The target is an SRPBCC domain-containing protein.

Target sequence: MATFRVTTLVAAPPERAFATWTDLDRFPEWIGGVTGVTDRVGSIDQAGSRYTVKFGRMASPTEILAVERPWHIRTRFGNAILKGESDVRFAAEGGGTRIQQEFVTRGFISAIFGRIFAMGSYRGSFRGELETFRRLVEREAAESARLKPGQPEPGEAKPGEPKPRGE

Starting minibinder sequence: PSEEERLSEDEREFLLRIARNAYDVYERARRRIERGEDVDEAIEHAIIALLAMAIVRYLLRRYA

Computed backbone of the complex, before any changes:
């Protein structure tokens, strides 16, 4: 078995980072080659839940081995070519979230291929996927913070302030 | 003939993605070796990249 790690720091709280990471409908937006997720059984928040990640017609059955929202999710994945486990941990850091993903490959071929994806800079590599994820979640956090209820918007009047603005 | 022994189009494309990433890894390692930069690590990376490409070639030929 070979183990390798990729990491990124995202400017969003752990709850948002975890929610986006585990939103199966959004996988095509950041996981290279994914066209959808099918055959969903159980909740994303429950160990033993399963789903199938689709890369066109190629299927990658996935099982949740452990999950603790918003800090941790561990999955087993695999297809005929690449098999392994992904262990993802989220930790609050400097007002954002440190995401650390460890891959454990099963078998010699998977170990070699996993090393290539971990070392590659091609957009379909693990590092490239993490960068796309970072951009996605940070864009959502910025949009949410701009429109967040209960915070003053630029140029908006507050309750109890001068009520009319000329009307 | 057994179609279960042949690669699907998506499996073939997945293998080709691995080969392209391995080529990128190899080229970066080769340049580091030529410059004498982190040579031990660069040789390791080059070895892994060549092995990955050899495995891809084997699988493409075996199940073509």
């Amino acid at each position: 078995m070979a183990t390798f790690r990729v990491t990124t720091l995202v400017a969003a709280p752990p709850e948002r980072a975890f929610a986006t990471w585990t939103d199966l409908d959004r996988f095509p937006e950041w996981i290279g080659g994914v066209t959808g997720v099918t055959d969903r059984v159980g909740s994303i928040d429950q160990a033993g839940s399963r789903y199938t990640v689709k890369f066109g017609r190629m299927a990658s059955p996935t099982e949740i081995l452990a999950v603790e929202r918003p800090w941790h999710i561990r999955t087993r994945f695999g297809n005929a070519i690449l098999k392994g486990e992904s262990d993802v941990r989220f930790a609050a850091e400097g007002g954002g979230t440190r995401i650390q993903q460890e891959f454990v490959t099963r078998g010699f071929i998977s170990a070699i291929f996993g090393r290539i994806f971990a070392m590659g800079s091609y957009r379909g590599s693990f590092r490239g996927e993490l960068e796309t994820f970072r951009r996605l979640v940070e864009r959502e956090a910025a949009e949410s913070a701009r429109l967040k209820p209960g915070q003053p918007e630029p140029g908006e009047a507050k309750p109890g302030e001068p009520k009319p603005r000329g009307e | 003939p057994s179609e279960e022994e042949r690669l699907s189009e998506d499996e073939r494309e997945f293998l080709l993605r691995i080969a392209r990433n391995a080529y990128d890894v190899y080229e970066r390692a080769r340049r580091r070796i030529e410059r004498g930069e982190d040579v031990d690590e660069a040789i390791e990376h080059a070895i892994i990249a060549l092995l990955a490409m050899a495995i891809v070639r084997y699988l493409l030929r075996r199940y073509a």

All structures and outcomes below are computed predictions, and none has been tested experimentally.

## Round 1: A22M

A22M is predicted to bind far more weakly than the starting design, which remains the running best. Ala22, in the binder's first helix, rests against target Ile116. With methionine there, the binder can no longer be placed reliably on the target, suggesting that the site has little room for a longer side chain.

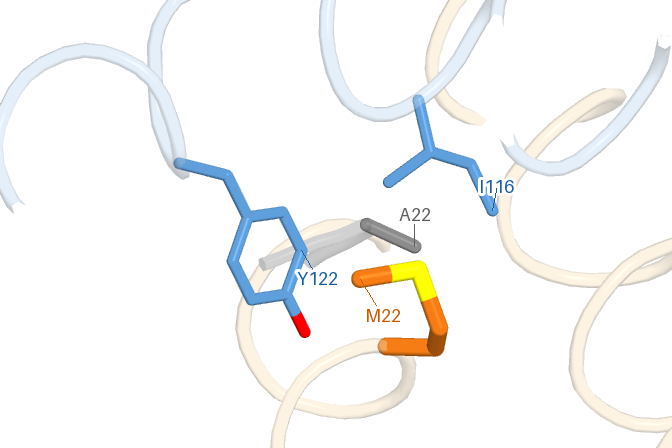
A22M near target Ile116 and Tyr122, with the old side chain in gray, the new one in orange and target residues in blue. Here and below, any dashes link polar atoms that lie close in one sampled model; the text follows the consensus of the predictions, so the two can differ.

## Round 2: D10V

With D10V, the modelled interface deteriorates, and the mutation is dropped. Binder Asp10, early in the first helix, contacts target Gly56 and Arg57 and hydrogen-bonds to the Arg57 backbone. Valine touches target Met58 instead, a nonpolar contact that apparently does not make up for the lost polar anchor.

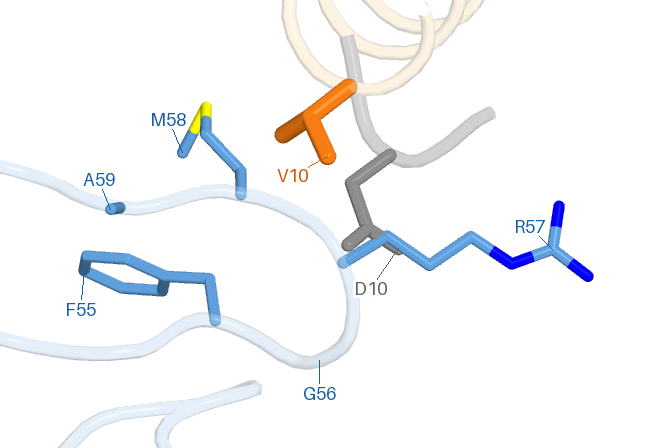
D10V beside the target segment from Phe55 to Ala59.

## Round 3: D10L/R17K/I48K/A49L

D10L/R17K/I48K/A49L is expected to reduce affinity sharply and is rejected, with no dependable binding mode found. It removes the binder's Asp10 hydrogen bond and puts a charge where Ile48, in the second helix, meets target Arg115, Ile116 and Met119. Binder Arg17 and Ala49 previously only graze target Gly32 and Ile116, respectively. No single mutation can be blamed.

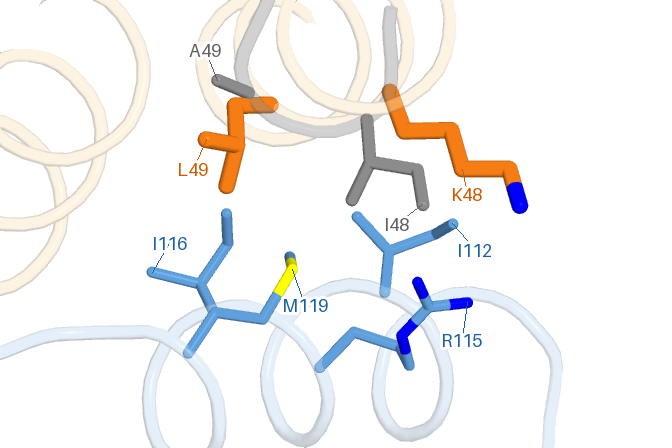
I48K and A49L laid onto the earlier pose, with target Ile112, Arg115, Ile116 and Met119.

## Round 4: E9I/N21D/E44D/V56N

E9I/N21D/E44D/V56N is far inferior by the score, so the starting design stays. In that design, binder Asn21 contacts target Tyr122, Glu44 forms a salt bridge with target Arg115, Val56 lies against target Phe113, and Glu9 has no consistent partner. The variant's placement is too uncertain to show which change matters.

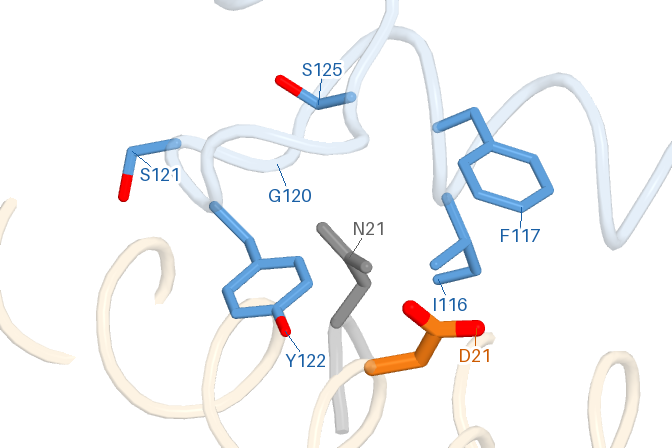
N21D from this variant laid onto the earlier pose, near target Ile116, Phe117, Ser121 and Tyr122.

## Round 5: A22Y

A22Y is predicted to diminish binding greatly and is discarded. As with methionine, replacing the alanine that faces target Ile116 leaves no credible docked arrangement. The similar result with a flexible side chain and an aromatic one points to size as the likely problem.

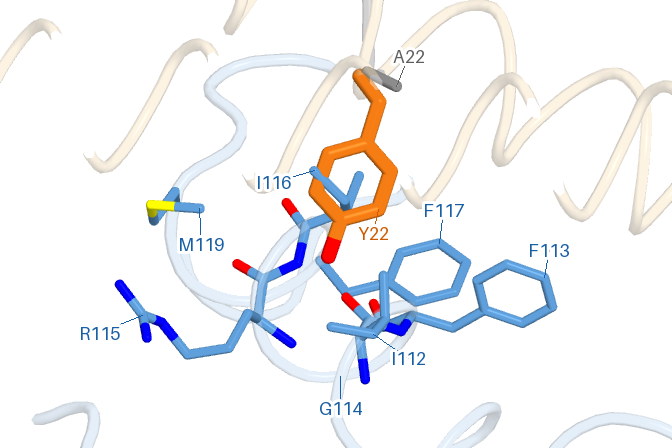
A22Y laid onto the earlier pose, among target Phe113, Ile116, Phe117 and Met119.

## Round 6: N21W

The N21W variant is predicted to bind more weakly and is not kept. In the binder's first helix, tryptophan retains the asparagine's contact with target Tyr122 and also reaches target Phe117. However, binder Phe14 loses Phe117, and binder Asp10 loses its contact and hydrogen bond with target Arg57. The large ring may gain its place by displacing existing interactions.

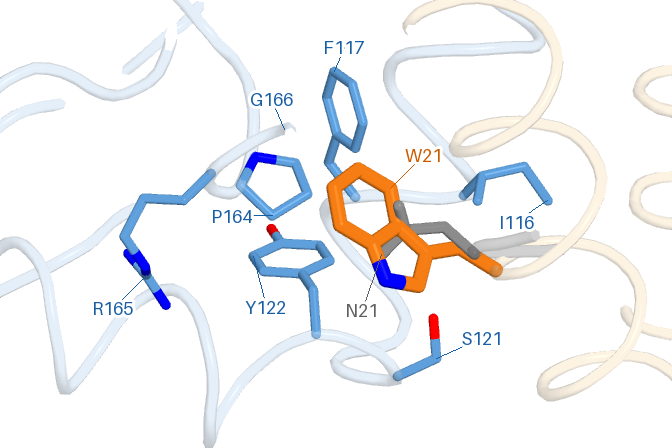
N21W with target Ile116, Phe117, Ser121 and Tyr122.

## Round 7: S2P/E27V/Y58W/Y63G

The modelled interface improves with S2P/E27V/Y58W/Y63G, which becomes the running best. None of the replaced binder residues touches the target consistently, and among the new ones only Trp58, in the second helix, brushes target Ile109. The contacts do not explain the gain, and no mutation can be credited alone.

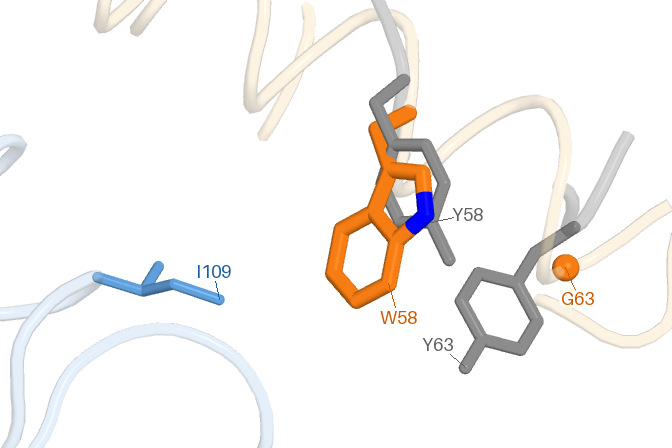
Y58W and Y63G shown with target Ile109.

## Round 8: I48F/A52M/I55Y/L59Q

A large reduction in affinity is expected from I48F/A52M/I55Y/L59Q, and the running best stands. The original second-helix residues together cover target Ile109, Ile112, Phe113, Arg115, Ile116 and Met119, whereas the variant has no well-defined position. Three bulkier side chains and a polar glutamine probably fit this largely hydrophobic surface poorly, though their effects cannot be separated.

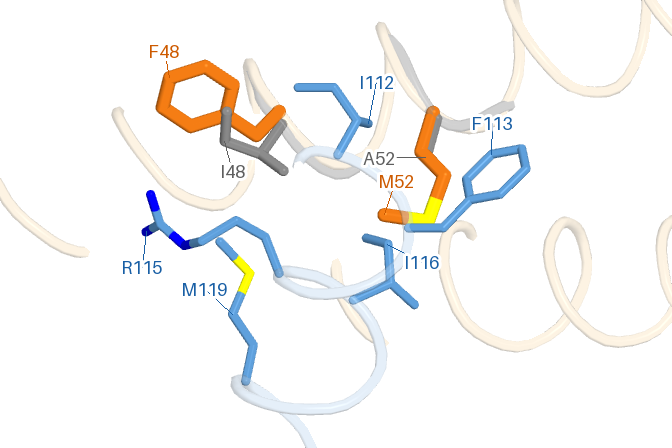
I48F and A52M laid onto the earlier pose, against target Ile112, Phe113, Arg115, Ile116 and Met119.

## Round 9: N21D

On its own, N21D is predicted to boost binding, and it is carried forward. Binder Asn21 sits against target Tyr122, while aspartate only skims target Ile116, Ser121 and Tyr122. These light contacts do not account for the gain, although a small carboxylate could suit the nearby hydroxyl groups. The result suggests that round 4 suffers from its other mutations, or from their combination.

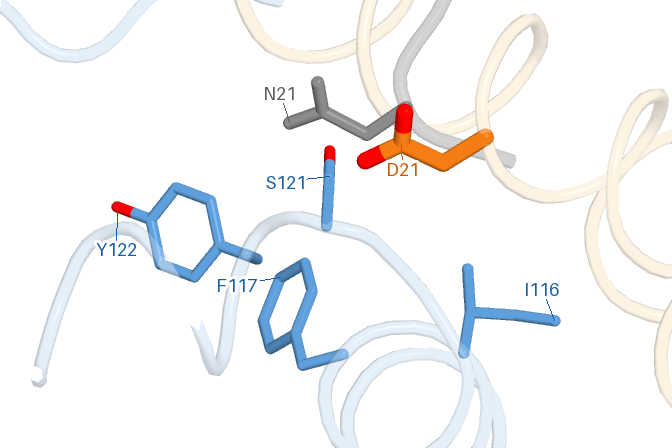
N21D next to target Ile116, Phe117, Ser121 and Tyr122.

## Round 10: R17Y/I18V/V25S/W58G

R17Y/I18V/V25S/W58G is predicted to bind much more weakly and is set aside. In the running best, binder Arg17 hydrogen-bonds to target Tyr122, Ile18 meets target Phe113 and Phe117, Val25 meets target Met119, and Trp58 grazes target Ile109. The variant cannot be positioned with confidence. Lost nonpolar surface, the missing arginine and a helix-weakening glycine could each contribute.

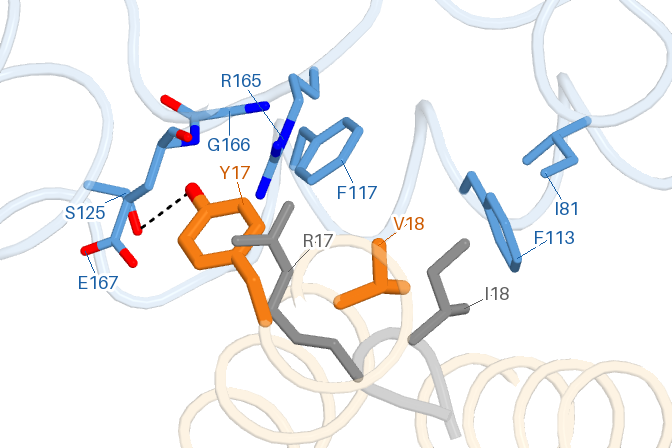
I18V and R17Y with target Ile81, Phe113, Phe117, Ser125 and Glu167.

## Round 11: I55F

I55F is markedly inferior by the score, and isoleucine is retained. Binder Ile55, in the second helix, nestles among target Ile109, Ile112 and Phe113. Phenylalanine keeps these partners and adds target Phe108, while binder Asp21 settles against target Tyr122. The contacts therefore leave the loss unexplained; the rigid ring may fit less well despite touching more.

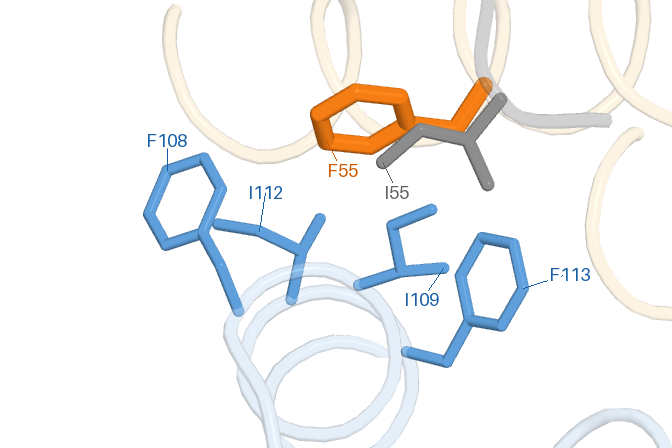
I55F among target Phe108, Ile109, Ile112 and Phe113.

## Round 12: E11V

The modelled interface deteriorates severely with E11V, which is rejected. Binder Glu11, in the first helix, lies along target Met58 and Ile81, but valine scarcely reaches Ile81. Binder Ile18 also loses target Phe117, although Asp21 gains firmer contact with target Tyr122. Glutamate's length seems more useful here than valine's hydrophobicity.

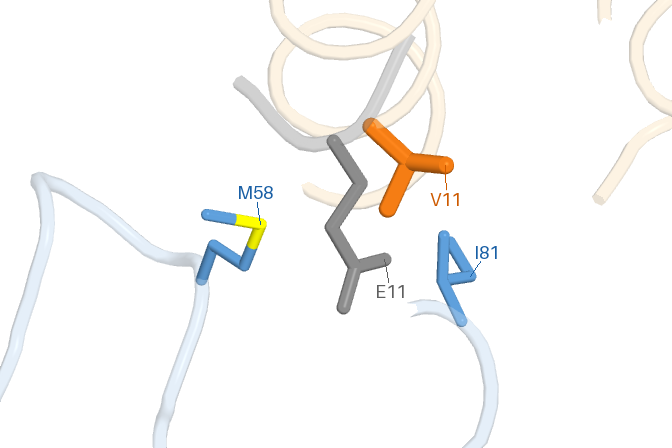
E11V facing target Met58 and Ile81.

## Round 13: D10S

D10S is expected to reduce affinity substantially, so aspartate stays. In the running best, binder Asp10 forms both a backbone hydrogen bond and a salt bridge with target Arg57. Serine makes only glancing contact with target Phe55 and Arg57, and binder Phe14 loses target Met58. Together with D10V, this suggests that the carboxylate holds this end of the helix in place.

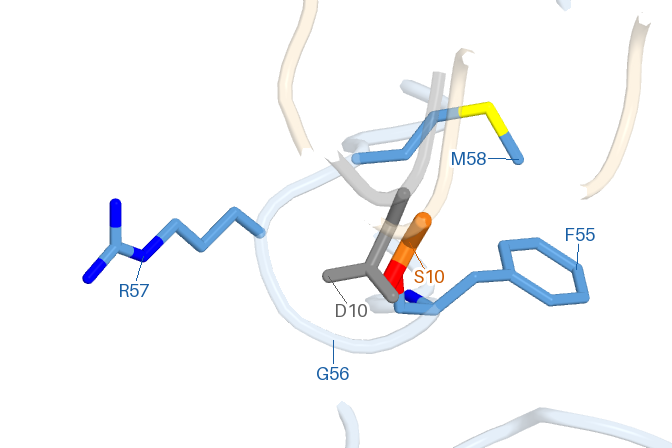
D10S beside target Phe55, Gly56, Arg57 and Met58.

## Round 14: L59M

The L59M variant is predicted to bind more tightly and becomes the running best. Binder Leu59, late in the second helix, contacts target Phe113; methionine keeps that contact and extends to target Ile109. Elsewhere, binder Arg17 gains a hydrogen bond to target Ser125. The longer, flexible side chain plausibly follows the hydrophobic surface more closely.

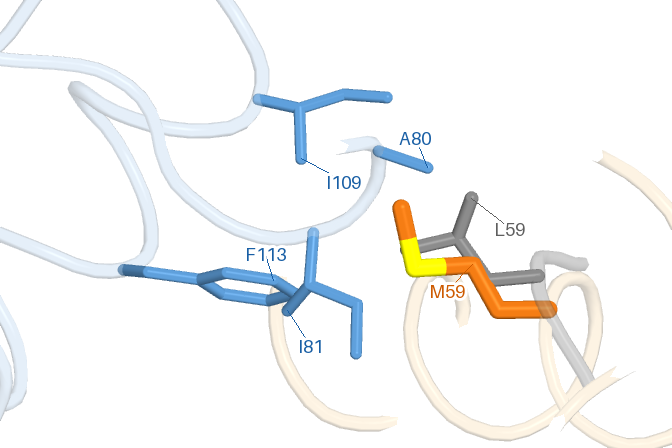
L59M with target Ala80, Ile81, Ile109 and Phe113.

## Round 15: A49V

A49V is predicted to diminish binding steeply and is not adopted. Binder Ala49, in the second helix, makes only marginal contact with target Ile116, yet valine leaves the complex without a reliable arrangement. The branched side chain may crowd the interface or disturb the packing of the binder's own helices.

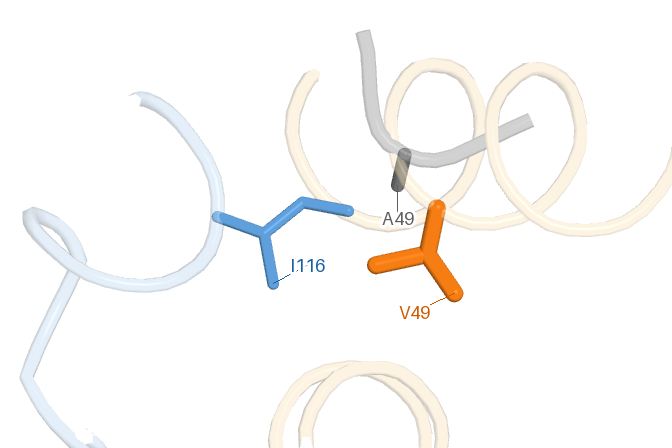
A49V near target Ile116.

## Round 16: E4D/E11T/R17K/I55K

By the score, E4D/E11T/R17K/I55K is far inferior to the running best, and it is dropped. Its placement is uncertain. Beforehand, binder Glu11 contacts target Met58 and Ile81, Arg17 engages target Tyr122, Ser125 and Glu167, and Glu4 has no steady partner. Replacing binder Ile55 with lysine beside target Ile109, Ile112 and Phe113 is probably costly, but that change is not tested alone.

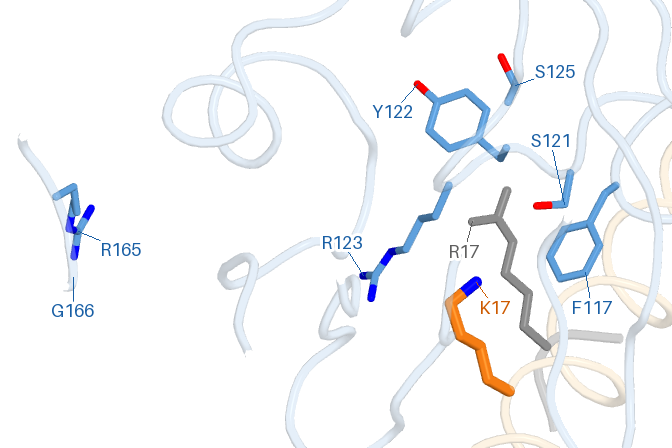
R17K near target Phe117, Ser121, Tyr122 and Ser125.

## Round 17: L15I

L15I is expected to reduce affinity greatly, and leucine is kept. Binder Leu15, in the first helix, bridges target Ile81 and Phe113, whereas isoleucine holds only Ile81. Binder Asp10 also loses target Gly56, and Met59 loses target Ile109. Since the two side chains are isomers, the position of the branch appears to matter.

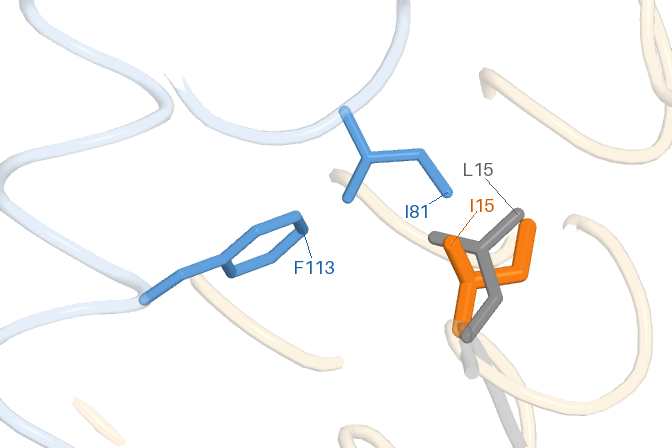
L15I with target Ile81 and Phe113.

## What the target wants from a binder

The best design overall is that of round 14, which carries S2P/N21D/E27V/Y58W/L59M/Y63G. It is predicted to bind far more tightly than the starting design, through a confidently modelled interface.

Final sequence: PPEEERLSEDEREFLLRIARDAYDVYVRARRRIERGEDVDEAIEHAIIALLAMAIVRWMLRRGA

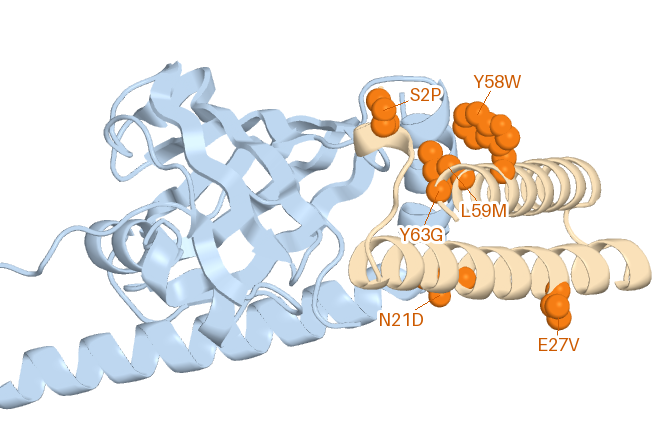
The whole final complex, with the target in pale blue, the binder in pale orange and side chains that differ from the start as orange spheres.

The predictions favor two helices presenting a closely fitted nonpolar face to the target's helical stretch from Phe108 to Met119 and to its Met58, Ile81 and Leu82. Binder Phe14, Leu15, Ile18, Ala22 and Val25 supply this face in the first helix, and Ile48, Leu51, Ala52, Ile55, Val56 and Met59 in the second. Single mutations support leucine at 15, isoleucine at 55, methionine at 59 and alanine at 22 and 49; the case for the others rests on contacts or combined mutations.

Around this core, the predictions favor aspartate at binder position 10 for target Arg57, a long glutamate at 11, and aspartate at 21, which hydrogen-bonds to target Ser121 in the final model. That model also pairs binder Arg17 with target Ser125 and Glu167, binder Arg28 with the backbone of target Met119, and binder Glu44 with target Arg115, though none of these is tested singly.

In the binder, the predictions disfavor enlarging Ala22 or Ala49, placing aromatic rings at 21 or 55, removing the carboxylate at 10, and introducing β-branched residues at 11 or 15. Shape and reach appear to count for more than added bulk or hydrophobicity.